# Side-chain swaps in a minibinder against a Paracoccaceae response regulatory domain

The target was a response regulatory domain-containing protein from Paracoccaceae.

Target sequence: MEDAGLGADIGTLIIVENFVEADDLRDAFERFHLGPVVHIRSVEHAQAILAETRHRPQLVVLGVTPDADTAQDLLMEQHLRGARILVLNGPPPEVEPLGIAHLSRPYAEDDLNRAIRQLMS

Starting binder: PSKKEKELAKKEKRAAEILEEIKAYLENGNYEEYLKLAEEIYETAKKEGYDLNIKVEALNAISDLEEKLAQ

The predicted pose of the binder on its target:
């Protein structure tokens, strides 16, 4: 966590299928200075990028409803590395874990901004 | 820049141009040929150490083409 945001080549990794939503998310995370922003359409492709490396996103947005095992593995690994997680279209739990936020679709810009502020607190 | 760095930059630029053509032609229906090409670009980018943005663009092109082929 000490080098989160310093020297990272991915600030925010956005995993969503829809390009319009991805552009809206990119704009929001850039406004919060959480770039560089990388958009990938599937968990499998995101894992391929992350497996090569030294890529350690500070923040991951998961907005794909993939097979449960693959998505869970990615989220667990990144959370354990200190990344903050935003989950789209999952039911929010009664108690949100530290560093993880949930946001249901459809969401307004204010809802998204609130979720980002929660992750940054 | 070195001769090796200039040659890498030319290869990267050519790969980016091809990926842009794929995006522009998604409506023309030759998805299998373009999918093979995007996959080859991704594997080359990985093997030769192209910039991250090229690998990401290639993977996104693959996703787009797979979606079209599934329709």
């Amino acid at each position: 966590m000490e080098d989160a945001g310093l020297g990272a080549d991915i600030g925010t990794l956005i995993i969503v299928e829809n390009f319009v939503e991805a552009d809206d998310l990119r704009d929001a995370f850039e406004r919060f200075h959480l770039g560089p922003v990388v958009h990938i359409r599937s968990v499998e492709h995101a894992q391929a990028i992350l497996a090569e490396t030294r890529h350690r996103p500070q923040l991951v947005v998961l907005g794909v409803t993939p097979d449960a095992d693959t998505a869970q593995d990615l989220l667990m690994e990144q959370h354990l590395r200190g990344a903050r997680i935003l989950v789209l279209n999952g039911p929010p739990p009664e108690v949100e874990p530290l560093g993880i936020a949930h946001l249901s679709r459809p969401y307004a810009e204010d809802d998204l901004n609130r979720a980002i502020r929660q992750l940054m607190s | 820049p070195s001769k090796k760095e200039k040659e890498l930059a030319k290869k990267e630029k050519r790969a980016a141009e091809i990926l842009e053509e794929i995006k522009a032609y998604l409506e023309n229906g030759n998805y299998e040929e373009y999918l093979k090409l995007a996959e080859e670009i991704y594997e080359t980018a990985k093997k030769e150490g192209y910039d991250l943005n090229i690998k990401v663009e290639a993977l996104n092109a693959i996703s787009d083409l797979e979606e079209k082929l599934a329709q």

All structures and outcomes here were predicted by computation, and none was measured in an assay.

## Step 1

Swapping binder Leu52 to Ile, Asp64 to Asn and Glu67 to Asp was predicted to impair binding. On the binder's third helix, Leu52 had nestled against target Ile10, Ile49 and His55, while both acids formed salt bridges with target Arg41. The variant could not be placed reliably. Reshaping the leucine, neutralizing one acid and shortening the other could each have contributed.

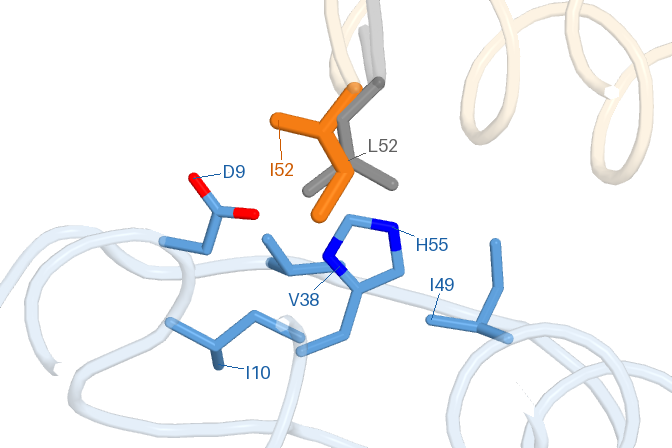
Leu52 to Ile near target Ile10, Ile49 and His55, with the old side chain gray, the new one orange and target residues blue. Here and below, any dashes link polar atoms that lie close in one sampled model; a bond that most other predictions lack is treated as absent in the text.

## Step 2

Binder Lys55 to Gly with Ser63 to Asn was computed to be unfavorable. Lys55 had paired with target Glu52, and Ser63 had rested against target Arg41 while hydrogen-bonding to His45. No dependable pose emerged. Glycine cannot make a salt bridge and tends to loosen helices, and asparagine may have crowded the serine's site.

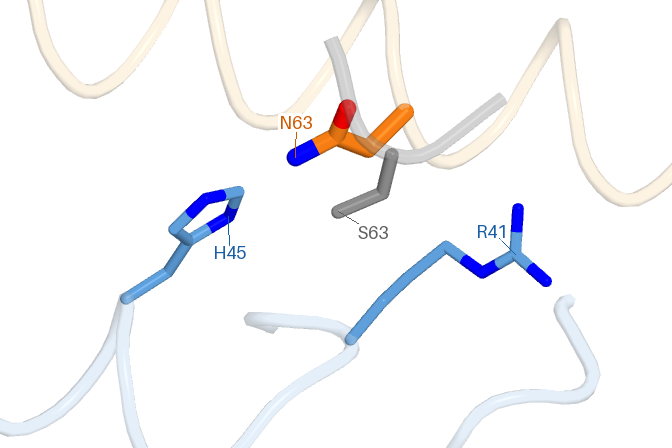
Ser63 to Asn, laid onto the earlier pose, beside target Arg41 and His45.

## Step 3

Binder Lys3 to Glu and Asp51 to Ser left predicted binding about the same. Neither position, one in the first helix and one in a loop, held a steady contact before or after. The starting design remained the running best.

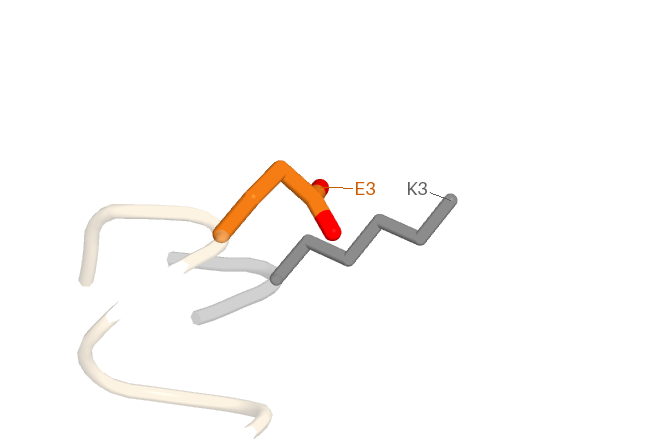
Lys3 to Glu, with no target residue close enough to draw.

## Step 4

With binder Lys55 to Asn, Ser63 to Tyr and Asp64 to Glu, the design was predicted to bind more weakly. Its placement was uncertain. Asparagine lacked the charge to pair with target Glu52, tyrosine may have been too bulky beside target Arg41 and His45, and the longer acid may have met Arg41 less well.

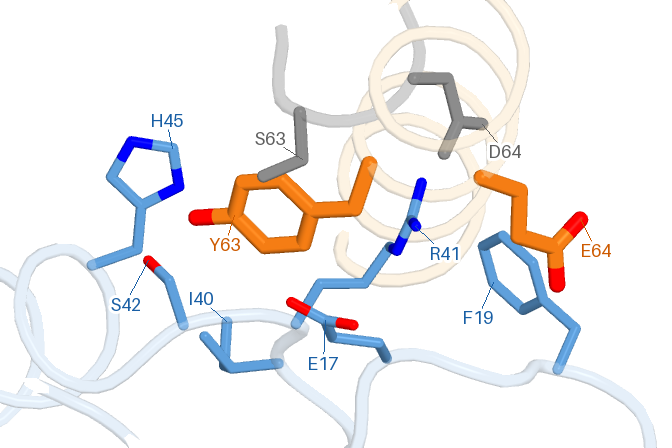
Ser63 to Tyr and Asp64 to Glu, laid onto the earlier pose, near target Phe19, Arg41 and His45.

## Step 5

Binder Asn28 to Glu and Leu69 to Ile brought a predicted gain. Neither loop position 28 nor position 69, late in the third helix, engaged the target steadily in either design, so their contacts offered no explanation. Both swaps were carried into the new running best.

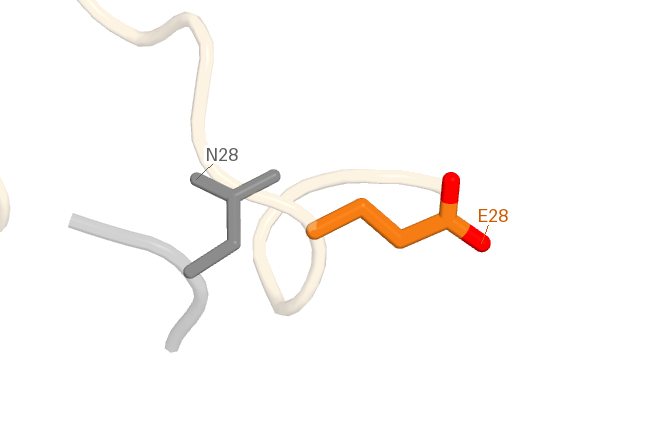
Asn28 to Glu, with no target residue within drawing range.

## Step 6

Changing binder Leu52 to Ala and Asp64 to Met gave a design inferior by the score. No trustworthy pose was found. Alanine was probably too small to cover target Ile10, Ile49 and His55. In the running best, Asp64 lay against target Phe19 and paired with Arg41; methionine might have kept the packing, but not the salt bridge.

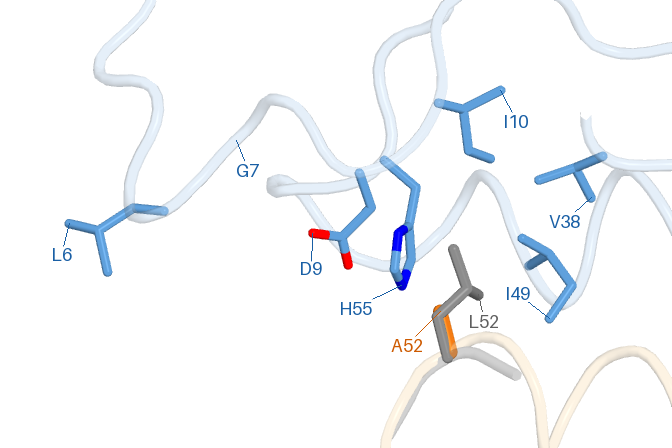
Leu52 to Ala near target Ile10, Ile49 and His55.

## Step 7

Binder Glu5 to Leu with Leu59 to His produced a large predicted loss. Glu5, in the first helix, had only grazed target Glu2, whereas Leu59, midway along the third, had packed against target Ile40, His45 and Ile49. The variant's position was unresolved. A polar ring on this largely greasy patch seemed the likelier culprit, though the swaps were not separated.

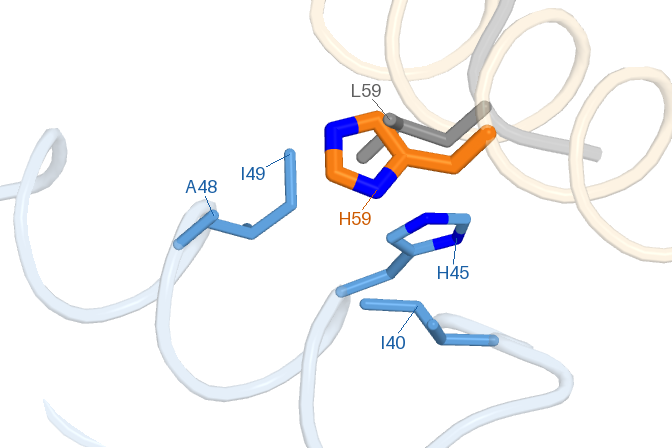
Leu59 to His among target Ile40, His45, Ala48 and Ile49.

## Step 8

The combination of binder Lys3 to Glu, Gly49 to Thr and Asp51 to Glu was computed to be favorable. Positions 3 and 51 still made no steady contact, while Thr49, in the loop before the third helix, newly brushed target Arg54. So light a touch hardly explained the result. All three swaps joined the running best.

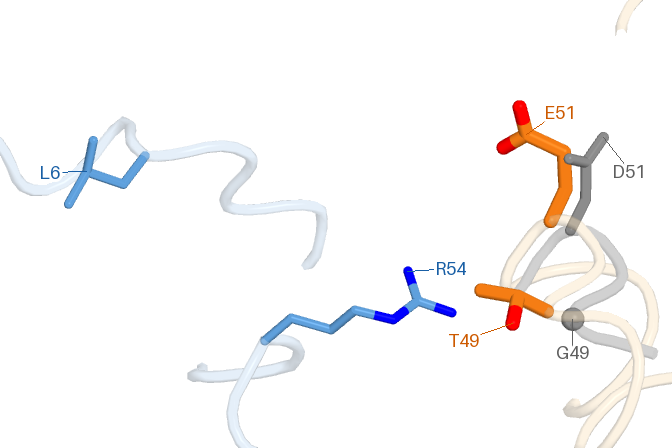
Gly49 to Thr and Asp51 to Glu near target Leu6 and Arg54.

## Step 9

Binder Tyr42 to Ile, Val56 to Lys and Asp64 to Leu were together predicted to impair binding severely. Tyr42, in the second helix, had only skimmed target Ala48, but Val56 had sat on the target's strand residues Val38 and Ile40. The variant found no reliable placement. Lysine probably forced a charge onto that nonpolar surface, while leucine gave up Asp64's pairing with target Arg41.

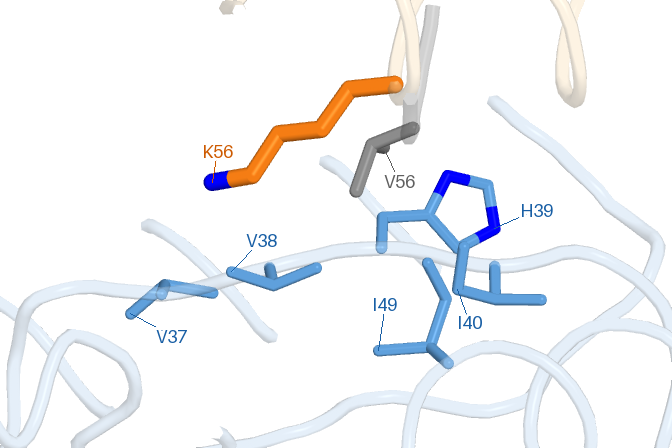
Val56 to Lys, laid onto the earlier pose, by target Val38, Ile40 and Ile49.

## Step 10

Swapping binder Asn60 to Phe, Ser63 to Trp and Glu67 to Asp was computed to be highly unfavorable. Asn60 had hydrogen-bonded to the backbone of target His39, which a phenylalanine side chain cannot do. The pose was in doubt, but two large rings may have held the helix away from the target, with the shorter acid less well placed for target Arg41.

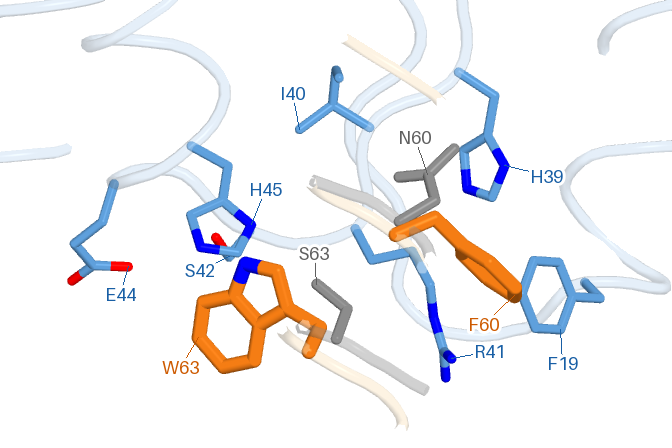
Ser63 to Trp and Asn60 to Phe, laid onto the earlier pose, near target His39, Arg41 and His45.

## Step 11

Binder Glu28 to Asn and Ile69 to Leu made the design far inferior by the score. These swaps undid step 5, and again neither position had a steady target contact. Both comparisons thus favored Glu28 with Ile69, perhaps through an effect on the binder's own fold.

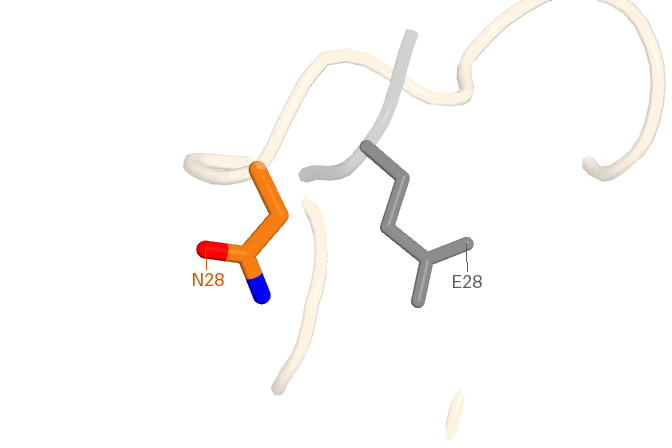
Glu28 to Asn, with no target residue near enough to show.

## Step 12

With binder Leu52 to Asn, Ile62 to Thr and Glu66 to Tyr, predicted binding was much weaker. Ile62 had leaned on target His45, which Glu66 only grazed. No convincing pose resulted. Polar replacements for Leu52 and Ile62 plausibly eroded nonpolar packing at two points along the helix; the tyrosine's part was unclear.

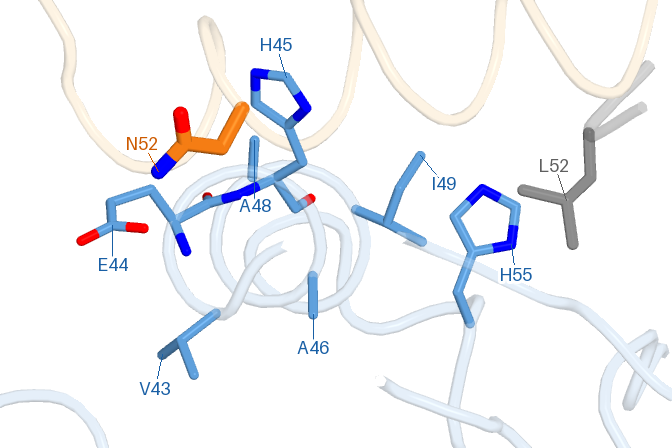
Leu52 to Asn, laid onto the earlier pose, with target His45, Ile49 and His55.

## Step 13

Pairing binder Leu52 to Ile with Asn60 to Phe gave a steep predicted loss. The complex could not be modelled with confidence. Isoleucine branches closer to the backbone than leucine and may have fitted target Ile10, Ile49 and His55 less well, while phenylalanine again forfeited the hydrogen bond to target His39.

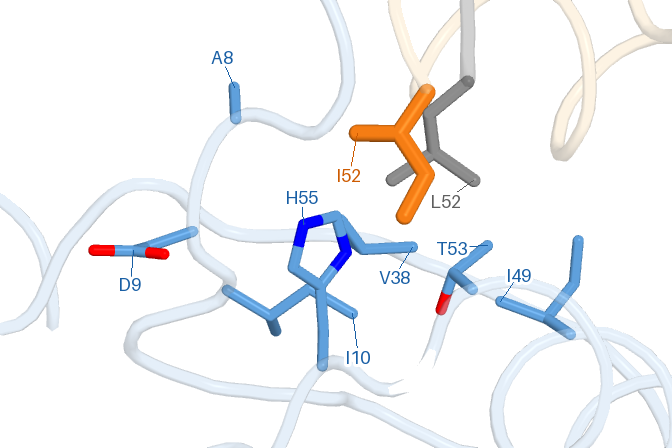
Leu52 to Ile near target Ile10, Val38, Ile49 and His55.

## Step 14

Binder Val56 to Ile with Glu67 to Asp was predicted to bind far more weakly. Yet Ile56 kept target Val38 and Ile40 and also reached Ile49, and Asp67 preserved the salt bridge to target Arg41. The contacts did not account for the loss, although the extra bulk or the shorter acid may have strained the fit.

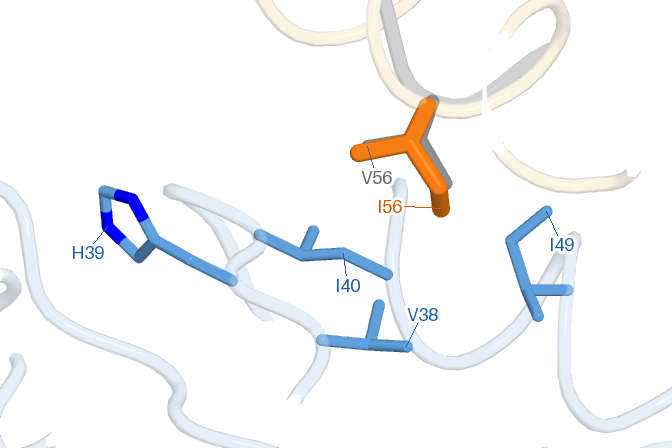
Val56 to Ile against target Val38, Ile40 and Ile49.

## Step 15

Binder Leu52 to Ile and Glu67 to Met proved strongly unfavorable in the computation. No reliable pose was obtained. Methionine had no charge to offer target Arg41, and isoleucine may again have sat poorly on target Ile10, Ile49 and His55. All three designs with Ile52 had lost ground, though each carried other swaps.

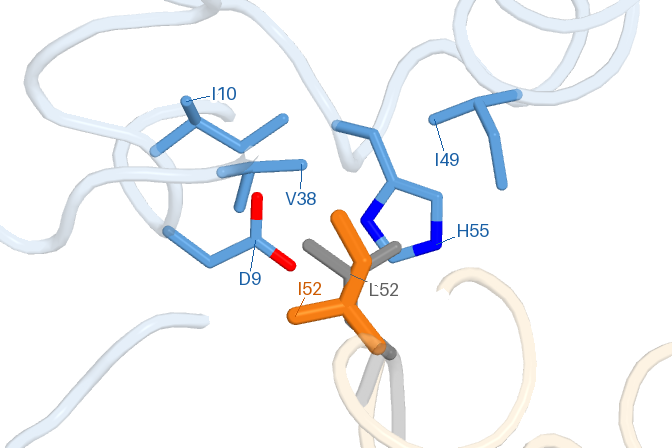
Leu52 to Ile beside target Asp9, Ile10, Ile49 and His55.

## Step 16

Binder Glu27 to Asp and Asn53 to Asp were predicted to improve binding greatly. Neither held a steady target contact before or after, but binder Leu59 regained a backbone hydrogen bond to target His45 that the starting design had shown. Aspartate is often favored near the start of a helix, so Asp53 may have steadied the third helix, though it was not tested apart from Asp27 in the loop. This design became the running best.

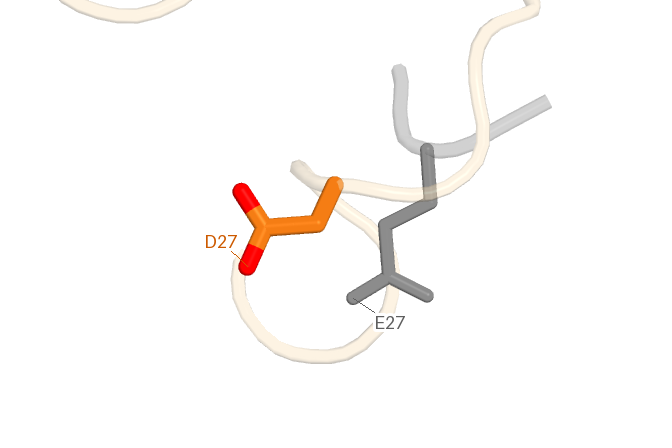
Glu27 to Asp, with no target residue close enough to appear.

## Step 17

Binder Leu52 to Thr, Leu59 to Gln and Asn60 to Leu led to a large predicted loss. Leu52 had packed against target Asp9, Ile10, Ile49 and His55, and Leu59 against target His45 and Ile49. The variant's placement was unreliable. It probably had its chemistry backwards, with polar groups on the greasy patch and a hydrocarbon where Asn60 had bonded to the backbone of target His39.

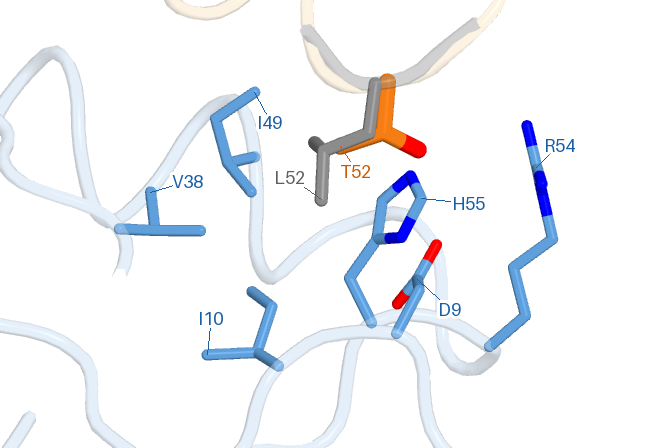
Leu52 to Thr, laid onto the earlier pose, near target Asp9, Ile10, Ile49 and His55.

## The final design and what the target wants

The best design overall came from step 16, with a confidently modelled interface and predicted binding far better than at the start.

Final binder: PSEKEKELAKKEKRAAEILEEIKAYLDEGNYEEYLKLAEEIYETAKKETYELDIKVEALNAISDLEEKIAQ

It carried Lys3 to Glu, Glu27 to Asp, Asn28 to Glu, Gly49 to Thr, Asp51 to Glu, Asn53 to Asp and Leu69 to Ile, all outside the main contact positions.

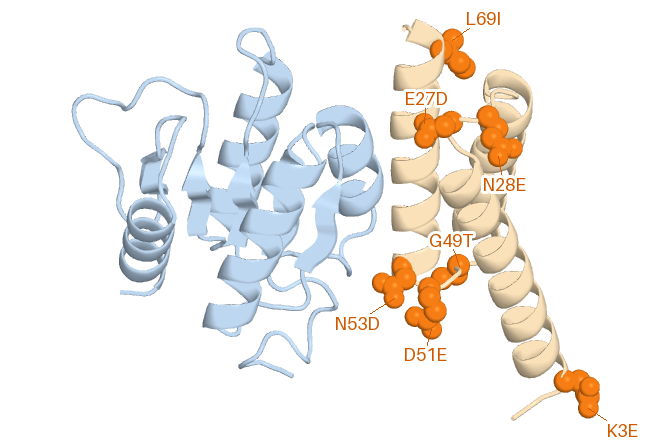
The whole final complex, with the target pale blue, the binder pale orange and side chains that differ from the start as orange spheres.

The predictions favored keeping one face of the binder's third helix intact. Its nonpolar part used Leu52 against target Ile10, Ile49 and His55, the compact Val56 on target Val38 and Ile40, Leu59 on target His45 and Ile49, and Ile62 on His45.

Around these, the predictions favored matched polar side chains. Binder Lys55 paired with target Glu52 and hydrogen-bonded to His55, despite the nearby like charge of Arg54. Binder Asn60 bonded to the backbone of target His39, the small Ser63 bonded to target His45, and Asp64 and Glu67 both formed salt bridges with target Arg41.

The predictions disfavored designs with polar or charged replacements at binder positions 52, 56, 59 and 62, large rings at 60 and 63, or lost charges at 55, 64 and 67. Even designs with conservative swaps on this face fared worse. Because swaps always came in groups, these preferences remained inferences, but every predicted gain left this face unchanged.